# Editing a nanobody against a bacterial ester cyclase

The starting design is a 116-residue nanobody (VHH) modelled against a bacterial ester cyclase.

Target sequence: MAVIRRWCDEGWTKGHVDVADEIIHPNFKVHGAGGQVVEPGIEGLKQLIQTWRTGFPDAVQRVDDIFAVGDKVCVRLTWEGTHLGEFLGVPPSGKKVSVGTIGIDRVVDGKVVEGWGELDMYGLFMTIGGIKSTTESGG

Starting design: EVQLQASGGGLVQAGGSLRLSCAASRSISEDSFDGWYRQAPGKQRELVASIFLFDNTRYPDSVKGRFAISRDNAENTVYLQMNSLKPEDTAVYYCNTVDLMYANFWGQGTQVTVSS

The two are predicted to dock like this:
Amino acid sequence: MAVIRRWCDEGWTKGHVDVADEIIHPNFKVHGAGGQVVEPGIEGLKQLIQTWRTGFPDAVQRVDDIFAVGDKVCVRLTWEGTHLGEFLGVPPSGKKVSVGTIGIDRVVDGKVVEGWGELDMYGLFMTIGGIKSTTESGG
Amino acid sequence: EVQLQASGGGLVQAGGSLRLSCAASRSISEDSFDGWYRQAPGKQRELVASIFLFDNTRYPDSVKGRFAISRDNAENTVYLQMNSLKPEDTAVYYCNTVDLMYANFWGQGTQVTVSS
Repeated sequence: MAVIRRWCDEGWTKGHVDVADEIIHPNFKVHGAGGQVVEPGIEGLKQLIQTWRTGFPDAVQRVDDIFAVGDKVCVRLTWEGTHLGEFLGVPPSGKKVSVGTIGIDRVVDGKVVEGWGELDMYGLFMTIGGIKSTTESGG
Repeated sequence: EVQLQASGGGLVQAGGSLRLSCAASRSISEDSFDGWYRQAPGKQRELVASIFLFDNTRYPDSVKGRFAISRDNAENTVYLQMNSLKPEDTAVYYCNTVDLMYANFWGQGTQVTVSS
């Protein structure tokens, strides 16, 4: 559990991406909602964190629940931030966002080796104006 | 791991067209963000085309109506069609694929030079 709390706090909240070298296995695997298995690599994860923090420089990952069974840690968290920078082509809107997610991470010998998780991408982009509602877009 | 290969750059006369390709080494999520960025010497990298959720496309005003992004999921390839090229479009063009839960991948740049 300490490794996952450190990842949320130092990596994601504080943007200290080099912590990934200590706690993320280089062959880390992530399971997508559509059944895809992706190996982001340490660099892919660092760049992802920087993308999020460029758009939301005040972002915080708040751990709401965390528990472990065997080598798996389940985390329920709330990601909060203010859209103050460009994010994936969307100019800063000034909107505050709050996104809840649940993830599972497998931890072996103090390193994260595998993960599962989901994020409400549609809701996030609707909030910041990156896409319009179906009534507006369809109209 | 996913690798992105950008190609299709070159020298073209003003008013001409080019098609850039970005091939991924393996399948990427249908929910990924795919974007083309450019960076001219002494300037910041800027997004010139993106495609995301429900094939939603976005373009800055500087290229709107001249550039078109598309993707072919069967080929794991994203395209940028550039028409009516101007000398100010001269830059290194980079492709980018982001899965917001999992990874951000960048291709190596391809040079586009538009002569007057």

Numbering is sequential along each chain, with no antibody scheme. The binder's CDR3 supplies much of the interface: its L100 nestles among target W52, F87, L88, M121 and F125, while its N104 lies against the target helix bearing G44, Q47, L48 and T51. CDR2 covers target M121, Y122, F125 and I131, and F33 of CDR1 meets target L88.

All structures and binding outcomes here are computed predictions, not measurements. Each design edits the current lead, the best binder so far.

## Design 1

Problem: Binder F105, in CDR3, rests on target V38 and P40. How does binding shift, if at all, with F105G?

Solution: Predicted binding shifts sharply downward, and the edit is dropped. No reliable pose emerges. Glycine removes the ring and loosens the backbone, either of which could unseat the loop.

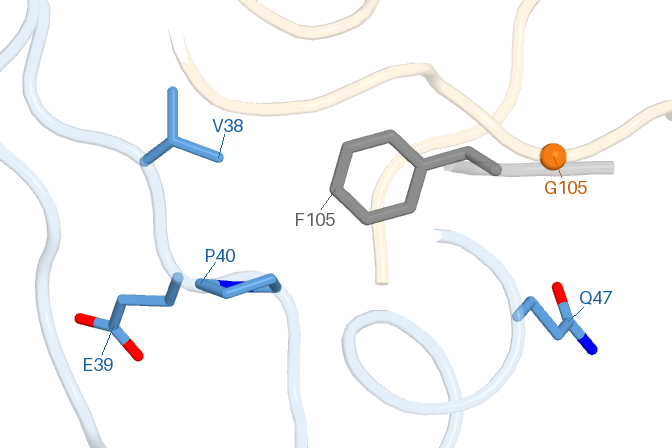
F105G near target V38, E39, P40 and Q47, with the old side chain gray, the new one orange and target residues blue. Each close-up shows one of several predicted models, with close polar atoms joined by dashes; the description keeps to bonds found in a majority of the models.

## Design 2

Problem: Binder F52 touches target M121 and F125, binder V98 meets target L88, and binder M101 lies along target G117 to L119. What are F52L, V98F and M101H together likely to do to binding?

Solution: They are predicted to diminish it greatly, so none is kept. The binder cannot be placed with confidence, and the blame cannot be divided among the edits.

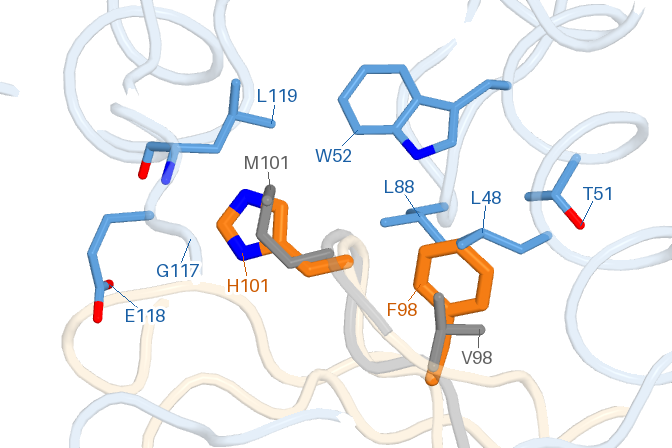
M101H and V98F, with target L48, W52, L88 and G117 to L119.

## Design 3

Problem: Binder F105 sits against target V38 and P40. If you try F105Y, what outcome do you anticipate?

Solution: Essentially no change is predicted, and the current lead stays. Tyrosine keeps target P40 but lets go of V38. Set beside glycine, this suggests that a ring over the proline is what counts.

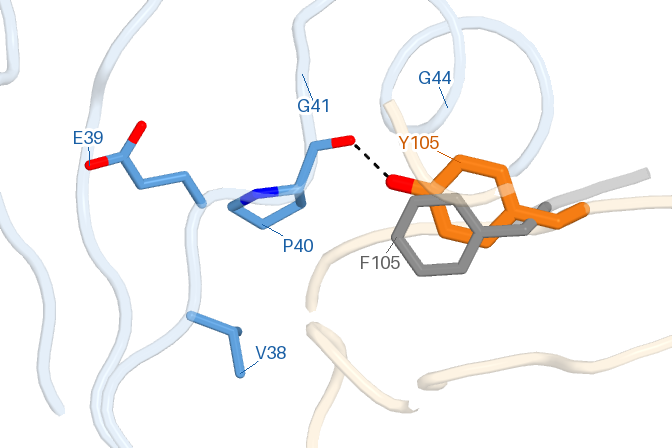
F105Y beside target V38 to G41 and G44.

## Design 4

Problem: Binder A103, in CDR3, contacts target P40. Can you order A103G without worrying about losing binding?

Solution: Yes, predicted binding holds steady, though the edit is not adopted. Glycine only grazes target P40, G44 and L48, and binder Y102 loses its hydrogen bond to target G117. Neither that bond nor the methyl group seems essential.

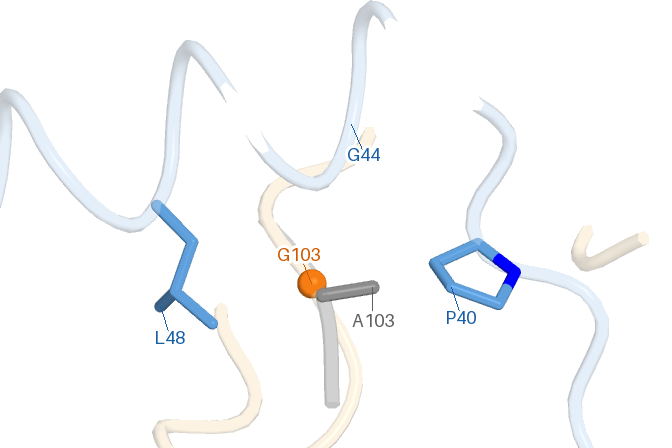
A103G with target P40, G44 and L48.

## Design 5

Problem: Binder V98, early in CDR3, leans on target L88. How does the V98H design bind compared with the current lead?

Solution: It is predicted to bind more weakly and is set aside. There is no trustworthy pose to inspect, but a larger, more polar ring plausibly suits the neighboring leucine less well than valine does.

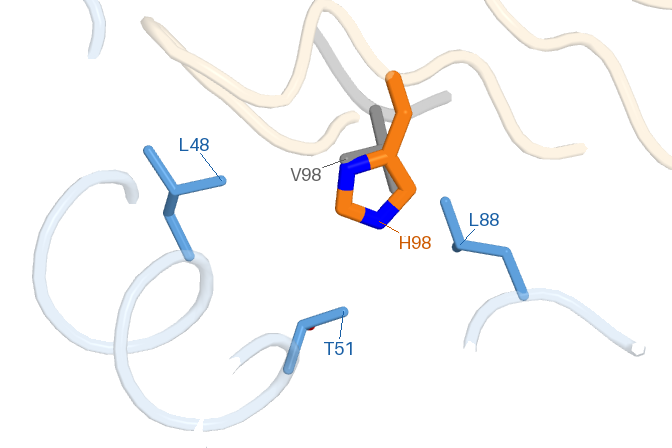
V98H with target L48, T51 and L88.

## Design 6

Problem: Binder R26, in CDR1, brushes target V37. Binder N104 hydrogen-bonds to target G44 and T51 and touches Q47 and L48, while binder F105 covers target V38 and P40. Would combining R26H, N104I and F105Y be a step backward?

Solution: No, it is a predicted step forward and becomes the current lead. Binder H26 and V2 now reach target V38, and the tyrosine retains target P40. Isoleucine keeps the backbone bond to target G44 and trades the T51 hydrogen bond for packing. The added packing may help, but no single edit can be credited.

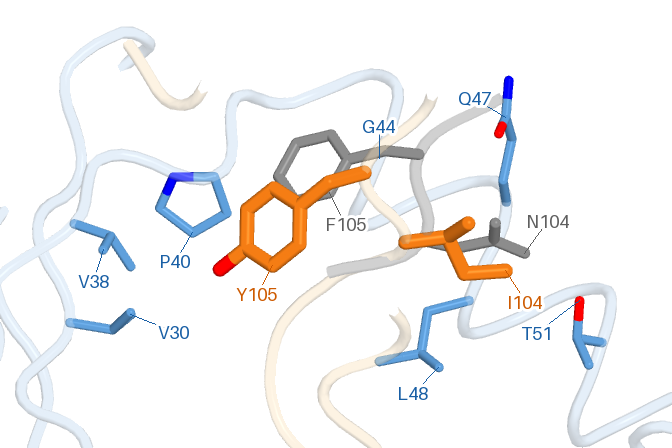
N104I and F105Y with target V38, P40, G44, Q47, L48 and T51.

## Design 7

Problem: Binder I104 lies against target Q47, L48 and T51, its backbone bonded to target G44. Which way, if any, does binding shift with I104S?

Solution: It shifts upward in the prediction, and the edit is carried forward. Serine keeps the backbone bond and restores a hydrogen bond to target T51. The pose also moves, bringing binder F52 to target L88 and binder L47 to target E86, while binder F52 and L53 leave target M121. A small hydroxyl side chain probably fits this helix more easily.

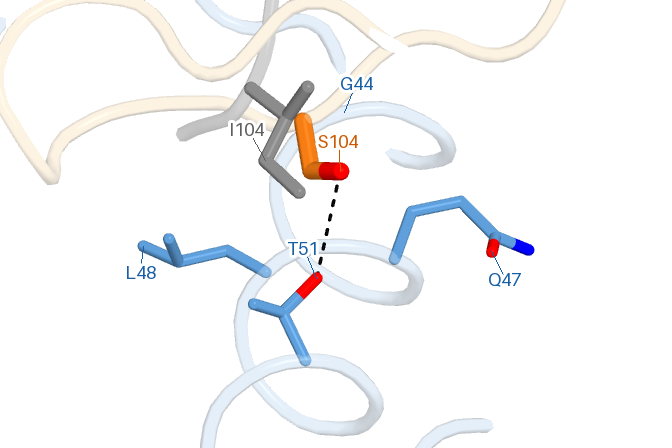
I104S against target G44, Q47, L48 and T51.

## Design 8

Problem: Binder F52, in CDR2, bridges target L88 and F125. What is F52L alone likely to do to binding?

Solution: It is expected to diminish it, so phenylalanine stays. Leucine holds target F125 but loses L88, and binder R58 loses its hydrogen bond to target G130. Spanning both hydrophobic residues seems to take an aromatic ring.

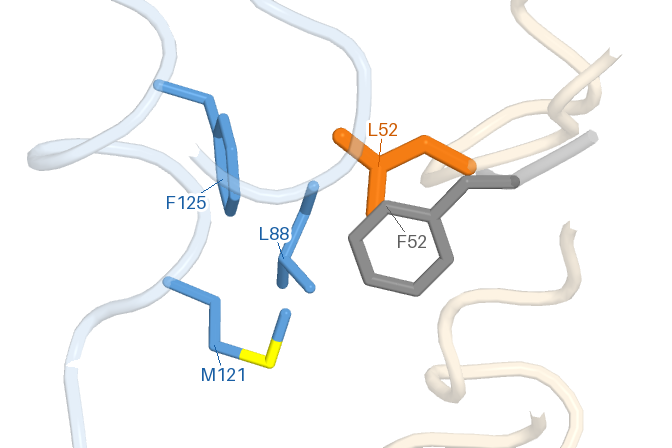
F52L with target L88, M121 and F125.

## Design 9

Problem: Binder S104 hydrogen-bonds to target G44 and T51 and contacts Q47 and L48. What outcome would you anticipate from S104G?

Solution: A decline in predicted binding, so serine remains. Only the backbone bond to target G44 survives at this position. Smallness alone is apparently insufficient without serine's hydroxyl and packing.

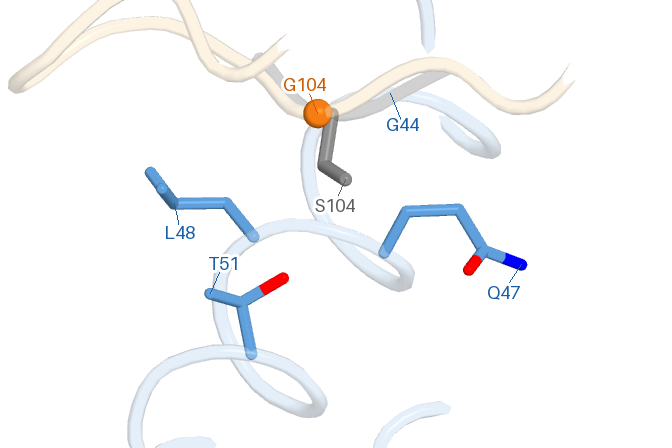
S104G beside target G44, Q47, L48 and T51.

## Design 10

Problem: Binder Y102, in CDR3, contacts target V30, G32 and V38. Can you order Y102I without fear of losing binding?

Solution: Yes, binding is predicted to improve, and this becomes the current lead. Isoleucine settles on target V38 and P40, leaving V30 and G32. A compact, branched hydrocarbon may match that nonpolar patch better than a long phenol.

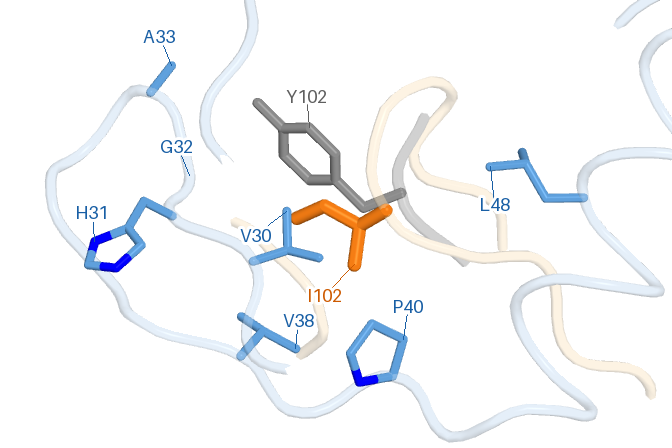
Y102I with target V30 to A33, V38, P40 and L48.

## Design 11

Problem: Binder L100 sits among target W52, F87, L88, L119, M121 and F125, its backbone hydrogen-bonded to that tryptophan. How does the L100D design compare with the current lead?

Solution: Its modelled binding is far weaker, and it is discarded. Aspartate finds no lasting contact, the pose moves, and binder M101 leaves target G117 and E118. Burying a charge in this oily pocket is presumably too costly.

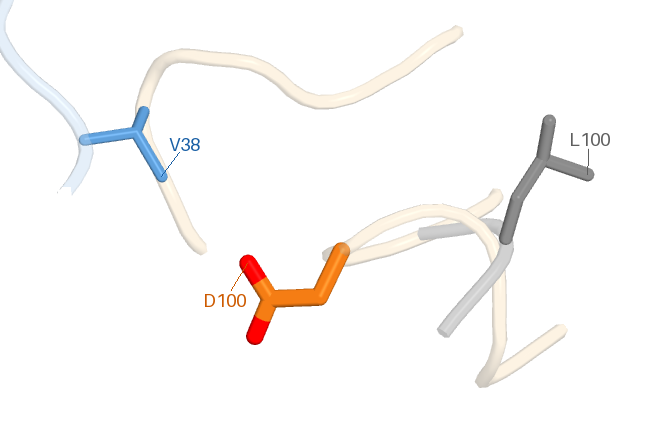
L100D near target V38, with the old binder laid onto the new pose.

## Design 12

Problem: Binder L100 fills the pocket that includes target W52, F87 and L88. Would L100T be a step backward?

Solution: Yes, predicted binding worsens, and leucine stays. Threonine also makes no stable contact with the target. It avoids aspartate's charge but is probably too short and polar for the pocket.

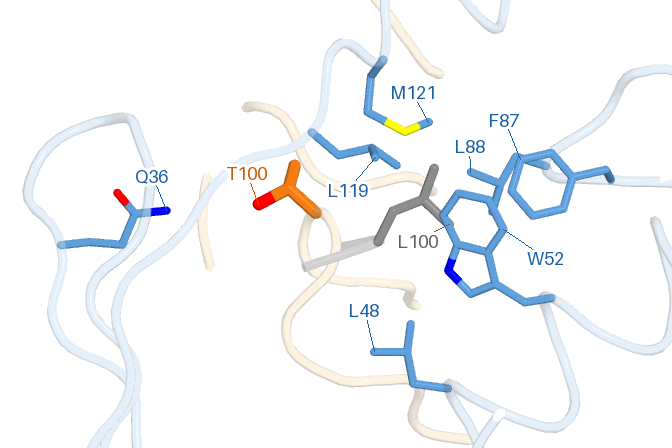
L100T with target W52, F87, L88, L119 and M121.

## Design 13

Problem: Binder H26 now has no consistent partner, binder F33 touches target L88, and binder A103 touches target G44. How does binding shift, if at all, with H26R, F33Y and A103G?

Solution: Predicted binding hardly shifts, and the current lead stands. Arginine skims target E39, tyrosine keeps target L88 and adds G89, and glycine lightly meets target G44 and L48. Each edit looks tolerable, although opposing effects could cancel.

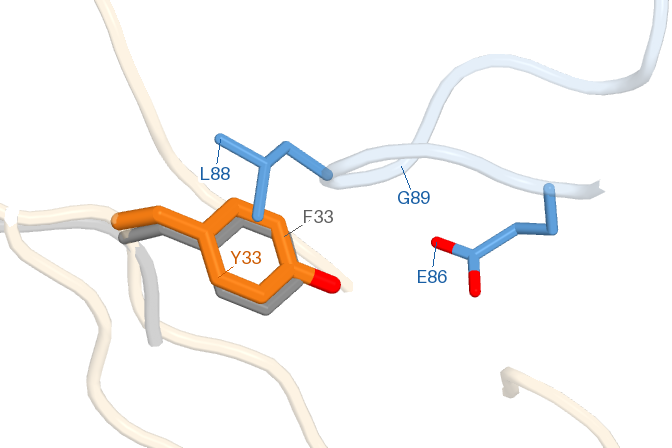
F33Y beside target E86, L88 and G89.

## Design 14

Problem: Binder D99, in CDR3, makes only glancing contact with target L48. What is D99E likely to do to binding?

Solution: It is predicted to diminish it and is not kept. Glutamate just brushes target V38, while binder L100 loses target W52, F87 and L88. The charge is unchanged, so the extra length may disturb how the loop seats its neighboring leucine.

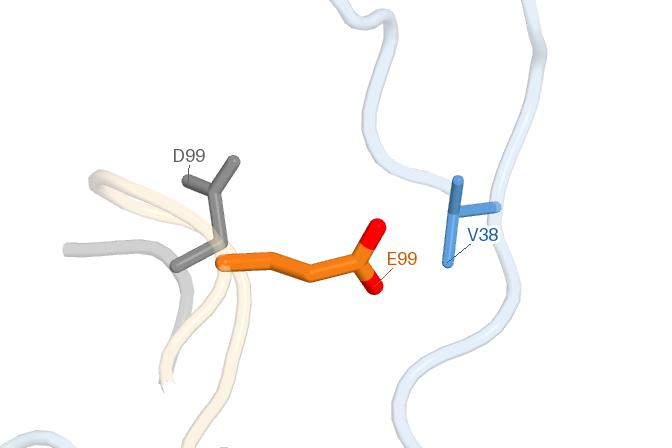
D99E near target V38.

## Design 15

Problem: Binder F52 spans target L88 and F125, binder L53 touches target I131, and binder L100 occupies the pocket at target W52. If you try F52V, L53P and L100F together, what do you anticipate?

Solution: A large predicted decline, so all are dropped. The new phenylalanine keeps most pocket contacts. Valine trades target L88 for I131, proline meets target F125, and binder Y37 loses its hydrogen bond to target E86. Given F52L, the CDR2 edits are plausible culprits, but none is isolated here.

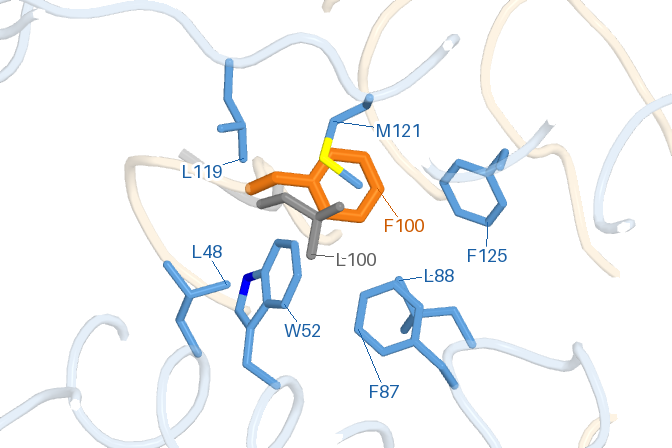
L100F among target W52, F87, L88, L119, M121 and F125.

## Design 16

Problem: Binder F33 rests against target L88. Can you order F33L without worrying about binding?

Solution: No, predicted binding drops steeply, and the edit is rejected. Leucine still touches target L88 and adds F125, but binder F52 loses target L88 and binder Y37 loses target E86. The ring may brace its neighbors, as the leucine's own contacts do not explain the drop.

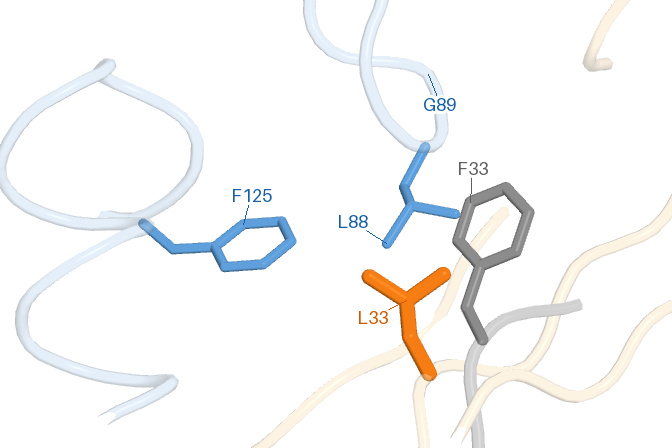
F33L with target L88, G89 and F125.

## Design 17

Problem: Binder F52 lies across target L88 and F125. How does the F52Y design bind compared with the current lead?

Solution: It is predicted to bind about equally well, so the current lead is retained. Tyrosine preserves both contacts, supporting the idea that the ring matters and a hydroxyl is tolerated.

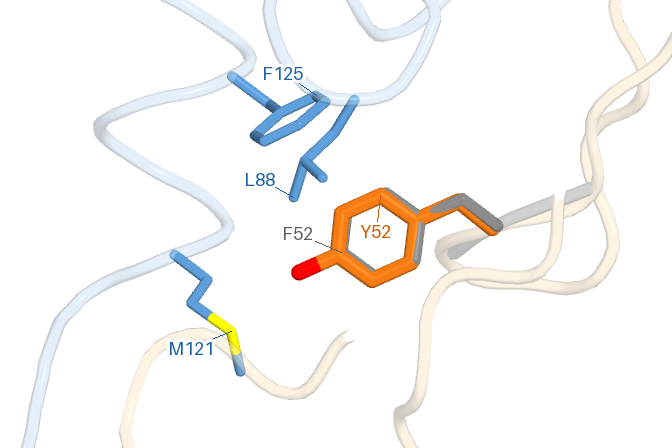
F52Y with target L88, M121 and F125.

## Design 18

Problem: Binder S104 touches target Q47 and L48 and hydrogen-bonds to target G44 and T51. Would S104N be a step backward?

Solution: Yes, computed binding worsens, and serine is kept. Asparagine makes the same contacts, so these do not explain the result. Elsewhere, binder Y37 loses target E86 and binder L47 loses target G89, hinting that the larger side chain alters how the binder sits.

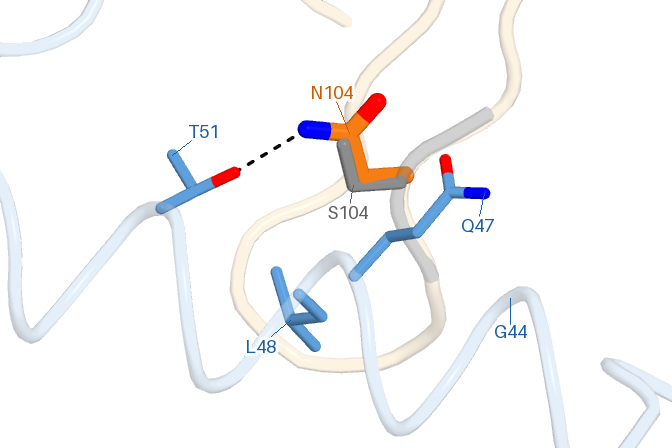
S104N against target G44, Q47, L48 and T51.

## What this target wants from a binder

The best overall is design 10, which carries R26H, Y102I, N104S and F105Y relative to the start. Its predicted binding is far better than the starting design's, and its modelled interface is moderately confident.

Final design: EVQLQASGGGLVQAGGSLRLSCAASHSISEDSFDGWYRQAPGKQRELVASIFLFDNTRYPDSVKGRFAISRDNAENTVYLQMNSLKPEDTAVYYCNTVDLMIASYWGQGTQVTVSS

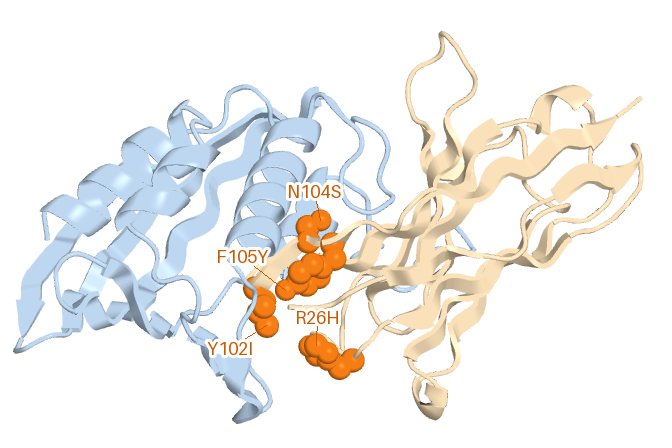
The final complex, with the target pale blue, the binder pale orange and side chains that differ from the start as orange spheres.

The predictions favor a hydrophobic anchor, leucine at binder position 100, in the pocket formed by target W52, F87, L88, L119, M121 and F125. Around target L88 they favor aromatic rings at binder positions 33 and 52, with valine at 98.

Along the target helix, the preferred residue at binder 104 is serine, which is small yet able to hydrogen-bond to target T51. Near target P40, the predictions favor isoleucine at binder 102 and an aromatic ring at 105, while 103 accepts alanine or glycine.

In the binder, they argue against short polar or charged residues at 100, leucine at 33 or 52, histidine at 98, asparagine at 104, and glycine at 104 or 105. They also favor leaving binder D99 alone, since even the conservative edit to glutamate appears to pull the anchor from its pocket.